The target is an extracellular protein from Pseudomonadota, possibly a single domain of it.

Target sequence: MQILRGFVLLGAVTALFPMAPVTAEEEFPLAINVRQMHMETALTAARAAMAACRAEGIQVGVTVVDRRGTEQVVLRDVVAPHLTLAVSRMKAYTANEMSVATSALEEDGPDSPLAHVPGLFLGAGGVPIEAGGVYYGAIGVSGASTGIQDEACARAGAEAVEIELEMSL

Starting nanobody, numbered sequentially along the chain: EVQLVESGGGLVQPGGSLRLSCTASGMKFVILAMGWYRQAPGNQRELAATIYVYGETIYADSVKGRFTISRDKNTVYLQMNSLKPEDTAVYYCHLLYVSSLSRTERYWGQGTQVTVSS

Predicted complex (target, then binder):
């Protein structure tokens, strides 16, 4: 039992093992590249969202944020209240941080631990902008009668650029 | 019911020009985008050009400087200049619009053959 024929077998097996760890495969870079929308792409999404709401006779504020939650584009239709700027920004930020449509957060409202986090909006009207497995940021809309209408406009904006983003324009 | 009517394809020699047109009808709400995608035999469908609701345009790198997209109301035009054999494909009109239920919908034309050969 102590012959450790496993030694001989292990010796043969170790002769088959690569001695050099392929450490290049285990290395991570000092930095990474992240894909972001060009400002013009973000503007196209924002304008499409506004056009979708205008088709329903609704004037809104629209905010597109990048992957960091920073505003790339902010639009306000002429009669949309000033408050729509803050609310659309919070909806876009929330959708970006949570990677979900903000309608998914609505039922947890005041009882959610997230209700204590400044700058979040736990109601419908924000959607992520993602395509082909790549996350680009989010778009938020405020000014319709309901958050679901706001979210439909935001979705139209995201969808307006989705295929082009996926296909690497 | 939305309908797309495409025209303008055909056979052309390298360096030649063609103009595609596509007219959308049956919509009740705003057109968000119109354009063309193309598909060569054995390849996936790819973007050629898109024009958005307020006039923004996007072109595939392979056609920039040679193709020009424009829109007049519900009709979109693609002016294709300096055509190359690589431009040979079926060109599909693409429409993105808002429906009466506040939903976006996509429609594709039947396709128009463009053939560039000597």
């Amino acid at each position: 039992m102590q012959i450790l024929r496993g030694f001989v077998l292990l010796g043969a097996v170790t002769a088959l093992f690569p001695m050099a760890p392929v450490t290049a495969e285990e290395e991570f870079p000092l930095a990474i590249n992240v894909r972001q929308m060009h400002m013009e792409t973000a503007l196209t999404a924002a304008r499409a969202a506004m056009a979708a709401c205008r088709a329903e006779g609704i004037q809104v504020g629209v905010t597109v944020v990048d992957r960091r939650g920073t505003e790339q584009v902010v639009l306000r239709d002429v009669v949309a209240p000033h408050l729509t700027l803050a609310v659309s920004r919070m909806k876009a930020y929330t959708a970006n941080e949570m990677s979900v449509a903000t309608s998914a957060l609505e039922e947890d409202g005041p009882d959610s631990p997230l209700a204590h986090v400044p700058g979040l909006f736990l109601g419908a009207g924000g959607v992520p902008i993602e395509a082909g497995g790549v996350y680009y940021g989010a778009i938020g809309v405020s000014g319709a009668s309901t958050g679901i209408q706001d979210e439909a406009c935001a979705r139209a904006g995201a969808e307006a650029v989705e295929i082009e983003l996926e296909m690497s324009l | 019911e939305v309908q797309l009517v495409e025209s303008g394809g055909g056979l052309v020699q390298p360096g030649g020009s063609l103009r595609l047109s596509c007219t959308a009808s049956g919509m009740k709400f705003v057109i968000l985008a119109m354009g063309w995608y193309r598909q060569a035999p054995g390849n996936q469908r790819e973007l050629a050009a898109t024009i958005y609701v307020y006039g923004e345009t996007i072109y595939a790198d392979s056609v920039k400087g040679r193709f020009t997209i424009s829109r007049d109301k519900n009709t979109v035009y693609l002016q294709m200049n300096s055509l190359k054999p690589e431009d040979t494909a079926v060109y599909y009109c693409h429409l993105l619009y808002v429906s009466s239920l506040s939903r976006t919908e996509r429609y594709w034309g039947q396709g128009t053959q463009v053939t560039v050969s000597s």

All structures and binding effects here are computed predictions, with no experimental measurements behind them.

The first variant combines p.Tyr54Trp and p.Glu56Asp in the binder's CDR2 loop, and predicted binding is improved. Tyr54 lay against target Arg47 and Ala51 and hydrogen-bonded to target Arg54. Tryptophan gives up that bond but also covers target Thr44 and Ala48, while the shorter Asp56 loses the salt bridge to target Arg47. Broader packing may outweigh the lost polar contacts, though this pair cannot separate the effects. Both changes enter the baseline, the best design so far.

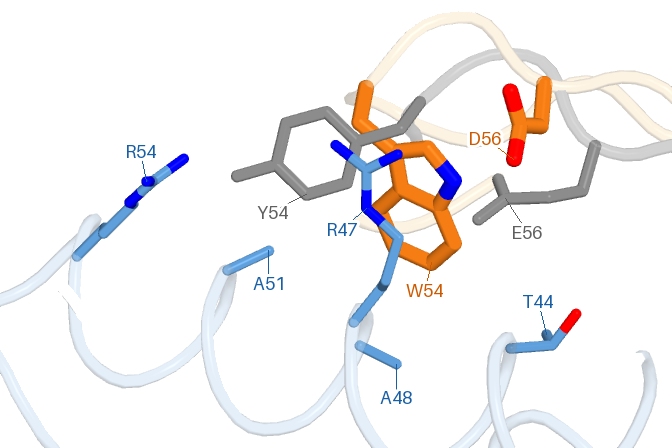
Changes p.Tyr54Trp and p.Glu56Asp near target Thr44, Arg47, Ala48, Ala51 and Arg54, with old side chains gray, new ones orange and target residues blue. These views use one predicted model apiece and draw its polar contacts as dashes; the discussion ignores those that don't recur across predictions.

In CDR3, p.Leu96Phe is predicted to be helpful. Leucine touched only target Ala160, whereas phenylalanine also reaches Ala156 and Glu159. Alanines leave a helix surface fairly flat, which probably suits an aromatic ring. Phe96 is kept.

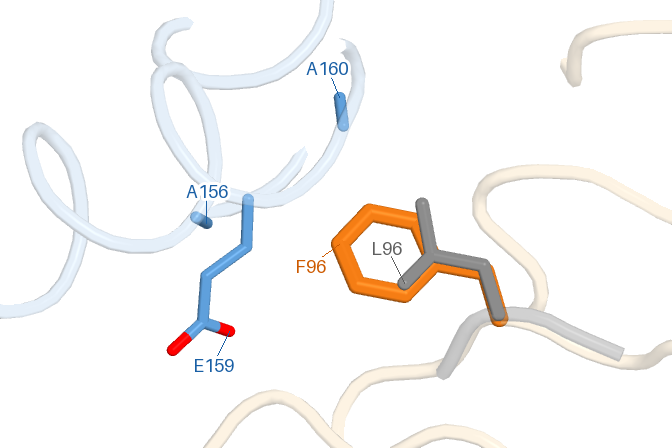
The p.Leu96Phe change beside target Ala156, Glu159 and Ala160.

A variant with p.Val53Asn and p.Trp54Leu in CDR2, plus p.Val98Ile and p.Arg106Glu in CDR3, is expected to be a much weaker binder. It has no reliable bound structure, so only the old contacts offer clues. Leucine shrinks the broad surface of Trp54, and glutamate puts a negative charge near target Glu159, whose backbone binder Arg106 had hydrogen-bonded. Either could contribute.

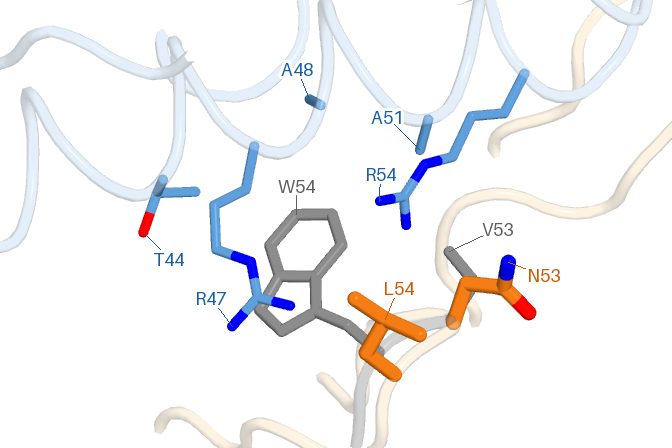
Changes p.Trp54Leu and p.Val53Asn laid onto the baseline pose, near target Thr44, Arg47 and Ala51.

Combining p.Tyr52Gly in CDR2 with p.Phe96Met, p.Val98Leu and p.Thr104Ser in CDR3 greatly reduces predicted binding. The nanobody can no longer be placed with confidence. It loses the Tyr52 ring that met target Thr44 and the Phe96 ring that covered target Ala160, a plausible cost, although no single change can be blamed.

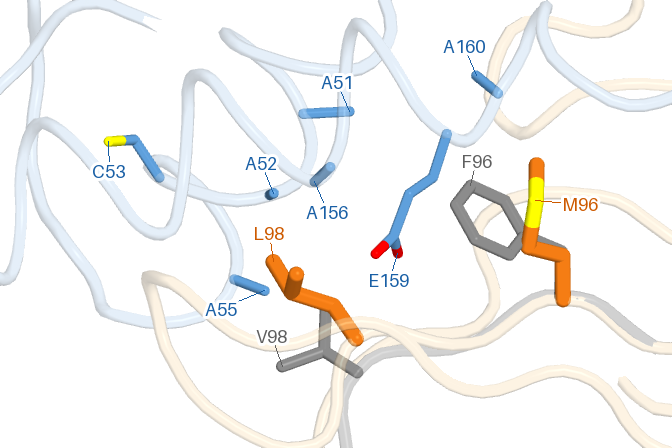
Changes p.Phe96Met and p.Val98Leu laid onto the baseline pose, near target Ala52, Ala55, Ala156 and Ala160.

Together, p.Tyr52Lys in CDR2 and p.Ser102Lys in CDR3 are predicted to be very harmful. In the baseline, Tyr52 rests on target Thr44 and Ser102 hydrogen-bonds to target Glu56. Long, charged lysines may substitute poorly for a ring and a small hydroxyl, but there is no trustworthy pose to confirm this.

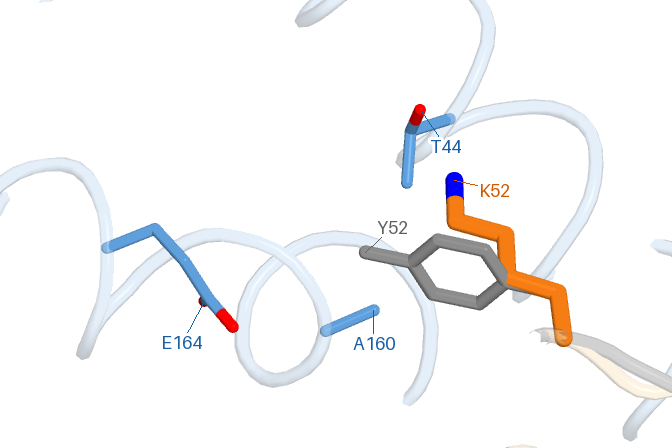
The p.Tyr52Lys change laid onto the baseline pose, with target Thr44, Ala160 and Glu164.

With p.Val98Ala and p.Ser102His in CDR3, predicted binding is sharply reduced. How this variant would sit is unclear. Alanine trims a side chain that touched target Ala52 and Ala55, and histidine may be too bulky to reproduce serine's bond to target Glu56.

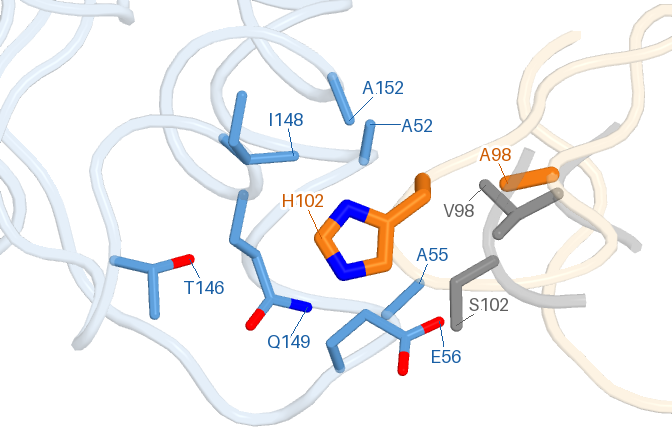
Changes p.Ser102His and p.Val98Ala laid onto the baseline pose, near target Ala52, Ala55, Glu56 and Gln149.

Pairing p.Leu32Thr in CDR1 with p.Ser102Arg is expected to give a far weaker binder. No dependable complex emerges. Threonine offers less nonpolar surface to target Ala51 and Ala52, and any attraction between arginine and target Glu56 apparently fails to compensate. Large residues at binder position 102 have now fared badly three times, always alongside another change.

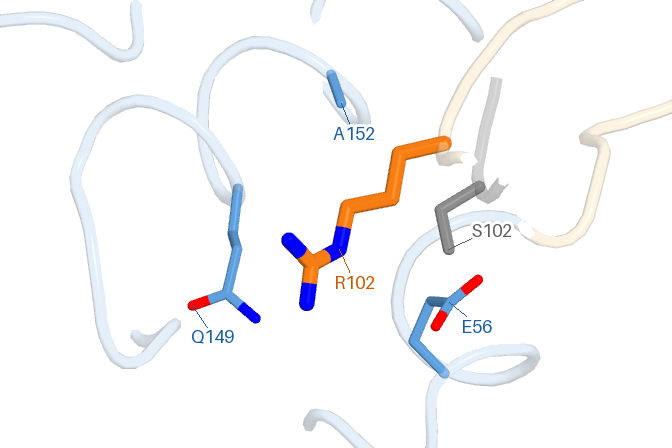
The p.Ser102Arg change with target Glu56, Gln149 and Ala152.

On its own, p.Thr50Arg in CDR2 is predicted to be very harmful. Threonine only grazed target Glu164, while arginine forms a salt bridge with it, and binder Val98 loses contact with target Ala55. These contacts hardly explain so large a drop. Fitting a long, charged side chain here may cost more than the bridge returns.

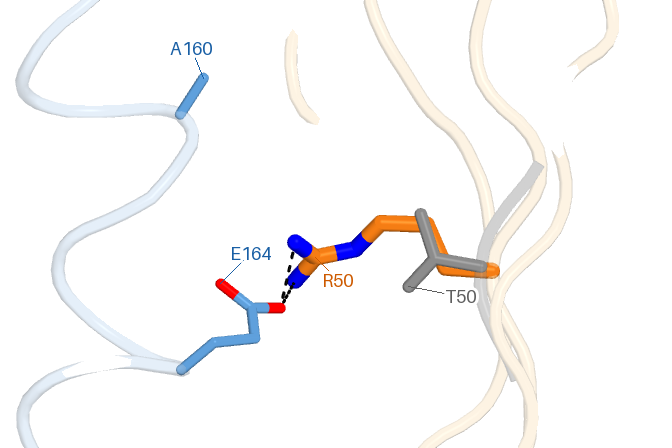
The p.Thr50Arg change beside target Ala160 and Glu164.

Next come p.Leu32Met in CDR1 and p.Asp56Glu in CDR2, and predicted binding is reduced. Methionine adds target Ala48 to leucine's contacts, but the restored glutamate merely brushes target Thr44 without remaking its salt bridge. CDR3 gains hydrogen bonds, while its Val98 slips off target Ala55. The contacts give no clear reason for the decline.

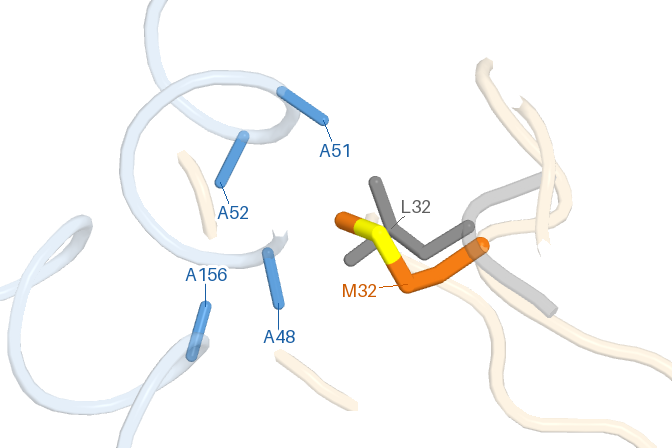
The p.Leu32Met change among target Ala48, Ala51, Ala52 and Ala156.

The CDR3 variant p.Val98Phe is expected to be a weaker binder. The ring keeps valine's contact with target Ala52, leaves Ala55, and reaches target Glu56, Ala152 and Ala156. Wider contact does not account for the result; perhaps the loop accommodates the ring poorly. The baseline keeps valine.

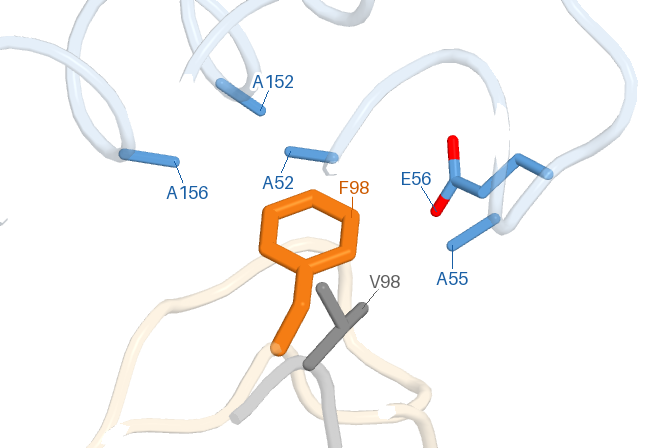
The p.Val98Phe change with target Ala52, Ala55, Glu56, Ala152 and Ala156.

Making p.Asp56Glu together with p.Ser102Asn is predicted to be harmful. The binder's glutamate again only skims target Thr44, asparagine loses serine's hydrogen bond to target Glu56, and binder Val98 parts from target Ala55. The lost bond may matter, although p.Asp56Glu also appeared in an earlier unfavorable pair.

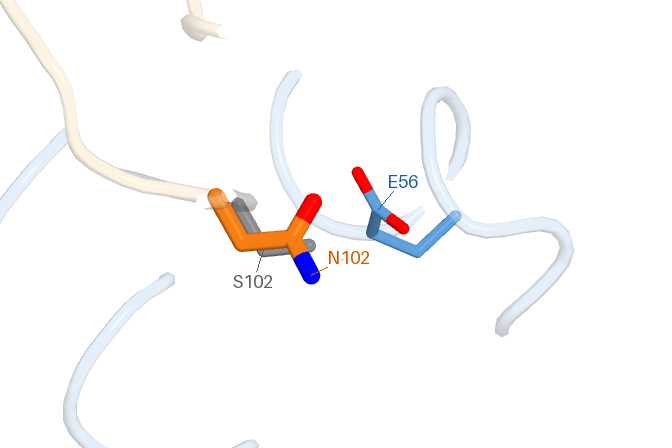
The p.Ser102Asn change beside target Glu56.

With p.Ser99Gly in CDR3, predicted binding is improved. Serine had no stable contact, and glycine scarcely meets target Glu56, but binder Ser102 gains a hydrogen bond to target Gln149. Glycine allows backbone angles that other residues resist, so the loop may settle more comfortably. Gly99 joins the baseline.

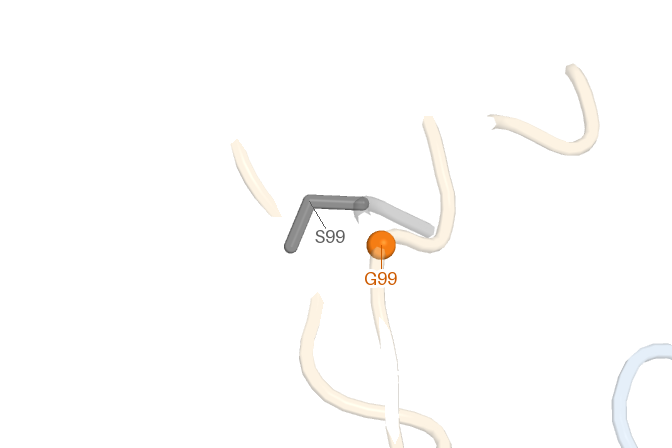
The p.Ser99Gly change, with no target residue close enough to draw.

On this baseline, p.Val98Phe plus p.Ser100Gly leaves predicted binding about unchanged. Phe98 trades target Ala55 for target Glu56 and Ala156, position 100 stays marginal, and binder Ser102 loses its bonds to target Glu56 and Gln149. Nearby glycines may make the ring easier to tolerate, but the pair is not adopted.

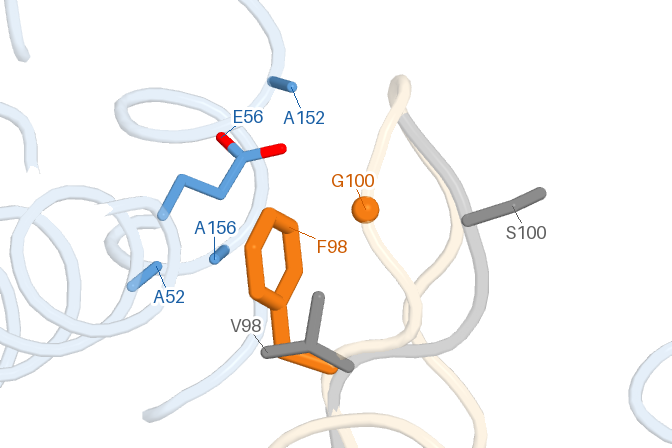
Changes p.Val98Phe and p.Ser100Gly, with the old binder laid onto the new pose, near target Ala52, Glu56, Ala152 and Ala156.

The CDR2 reversal p.Trp54Tyr is expected to make a weaker binder. Tyrosine recovers the hydrogen bond to target Arg54 and touches Ala51, but uncovers target Thr44 and Ala48. Neighboring binder residues regain contacts, while Ser102 loses hydrogen bonds. This variant isolates position 54 and favors tryptophan, probably for its larger packing surface.

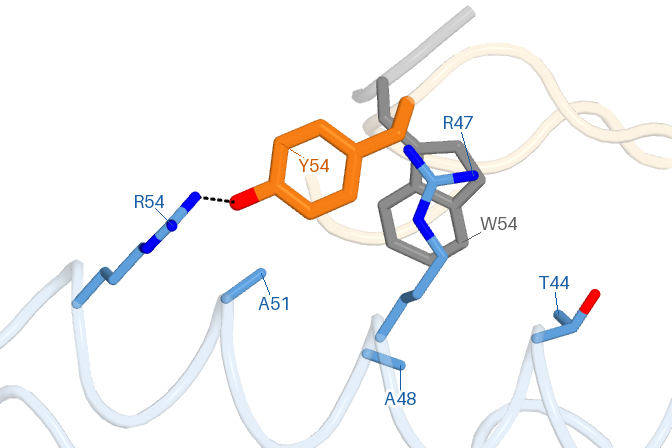
The p.Trp54Tyr change with target Thr44, Arg47, Ala48, Ala51 and Arg54.

Alone, p.Ser100Gly in CDR3 is predicted to be harmless, with no clear gain. Serine and glycine both make only glancing contact with target Glu56, suggesting that the hydroxyl contributes little. The baseline stands.

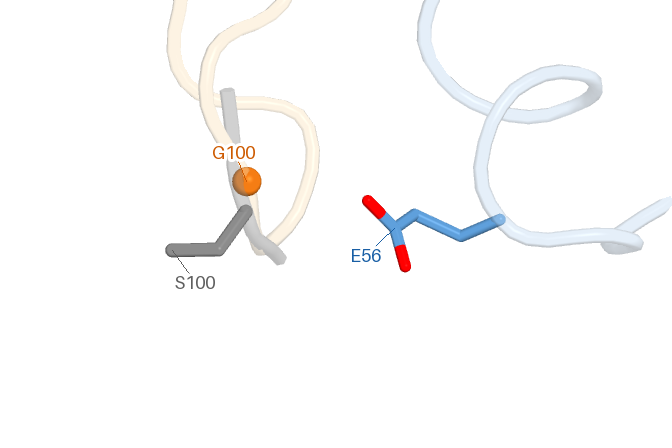
The p.Ser100Gly change beside target Glu56.

A variant joining p.Ile58Leu in CDR2 with p.Val98Phe, p.Ser100Gly and p.Glu105Gly in CDR3 is expected to be a stronger binder. Where valine touched one target helix, Phe98 spans Ala52 and Glu56 on that helix and Ala152 and Ala156 on another. Leu58 just reaches target Glu164, and neither new glycine makes lasting contact. Since the changes at 98 and 100 were neutral together, the gain seems to need Leu58, Gly105 or both. Removing a negative charge near an acidic surface is one possible reason. All four are kept.

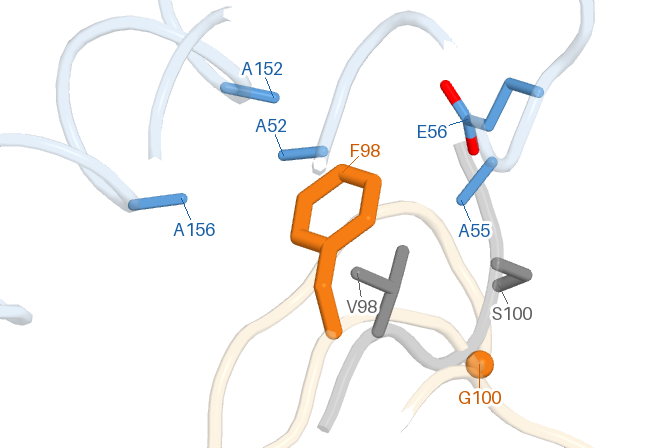
Changes p.Val98Phe and p.Ser100Gly near target Ala52, Ala55, Glu56, Ala152 and Ala156.

Adding p.Val30Phe in CDR1 and p.Arg103Gly in CDR3 is predicted to be helpful. Phe30 rests on target Ala55 as valine did, and position 103 has no consistent contact before or after. Binder Leu101 now lies against target Ile148 and Gln149, while Ser102 loses its bond to target Glu56. The larger ring, a more pliable loop or both could be responsible, and both changes stay.

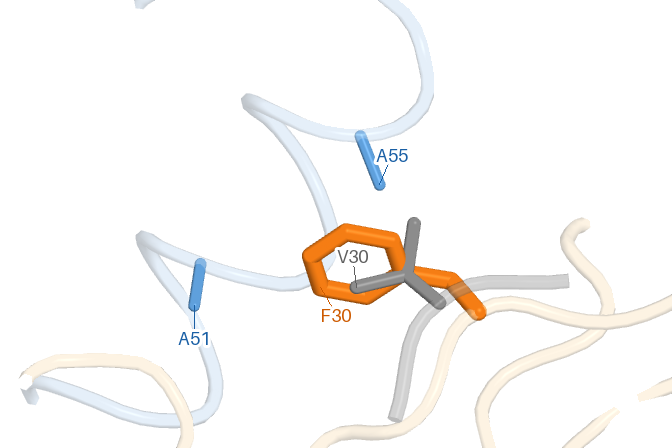
The p.Val30Phe change beside target Ala51 and Ala55.

That variant is the best overall, with a confidently modelled interface and predicted binding greatly improved over the start. It carries p.Val30Phe, p.Tyr54Trp, p.Glu56Asp, p.Ile58Leu, p.Leu96Phe, p.Val98Phe, p.Ser99Gly, p.Ser100Gly, p.Arg103Gly and p.Glu105Gly.

Final sequence: EVQLVESGGGLVQPGGSLRLSCTASGMKFFILAMGWYRQAPGNQRELAATIYVWGDTLYADSVKGRFTISRDKNTVYLQMNSLKPEDTAVYYCHLFYFGGLSGTGRYWGQGTQVTVSS

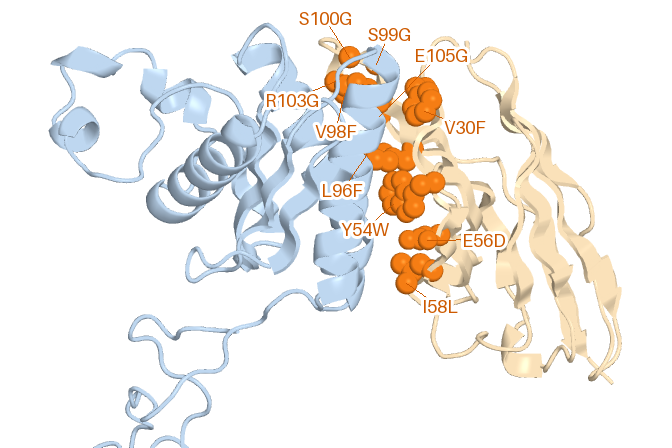
The final complex, with the target pale blue, the binder pale orange and side chains that differ from the start as orange spheres.

The predictions favor a binder that covers this target's alanine-rich helices with broad, nonpolar side chains. The clearest cases are binder Trp54, over target Thr44 to Ala51, and binder Phe96, over target Glu159 and Ala160. The binder's Phe30, Leu32, Tyr52, Phe98 and Leu101 extend that surface, while its Tyr37, Thr104 and Arg106 supply hydrogen bonds at target Glu164 and Glu159. Glycine is favored at CDR3 position 99, and Phe98 is tolerated only in variants with glycines beside it.

The predictions disfavor arginine at binder position 50 and tyrosine at 54. Less certainly, because the changes came in groups, they also argue against removing the ring at 52, enlarging Ser102 or reversing the charge at 106. On this surface, an extra salt bridge or hydrogen bond is no guarantee of better predicted binding.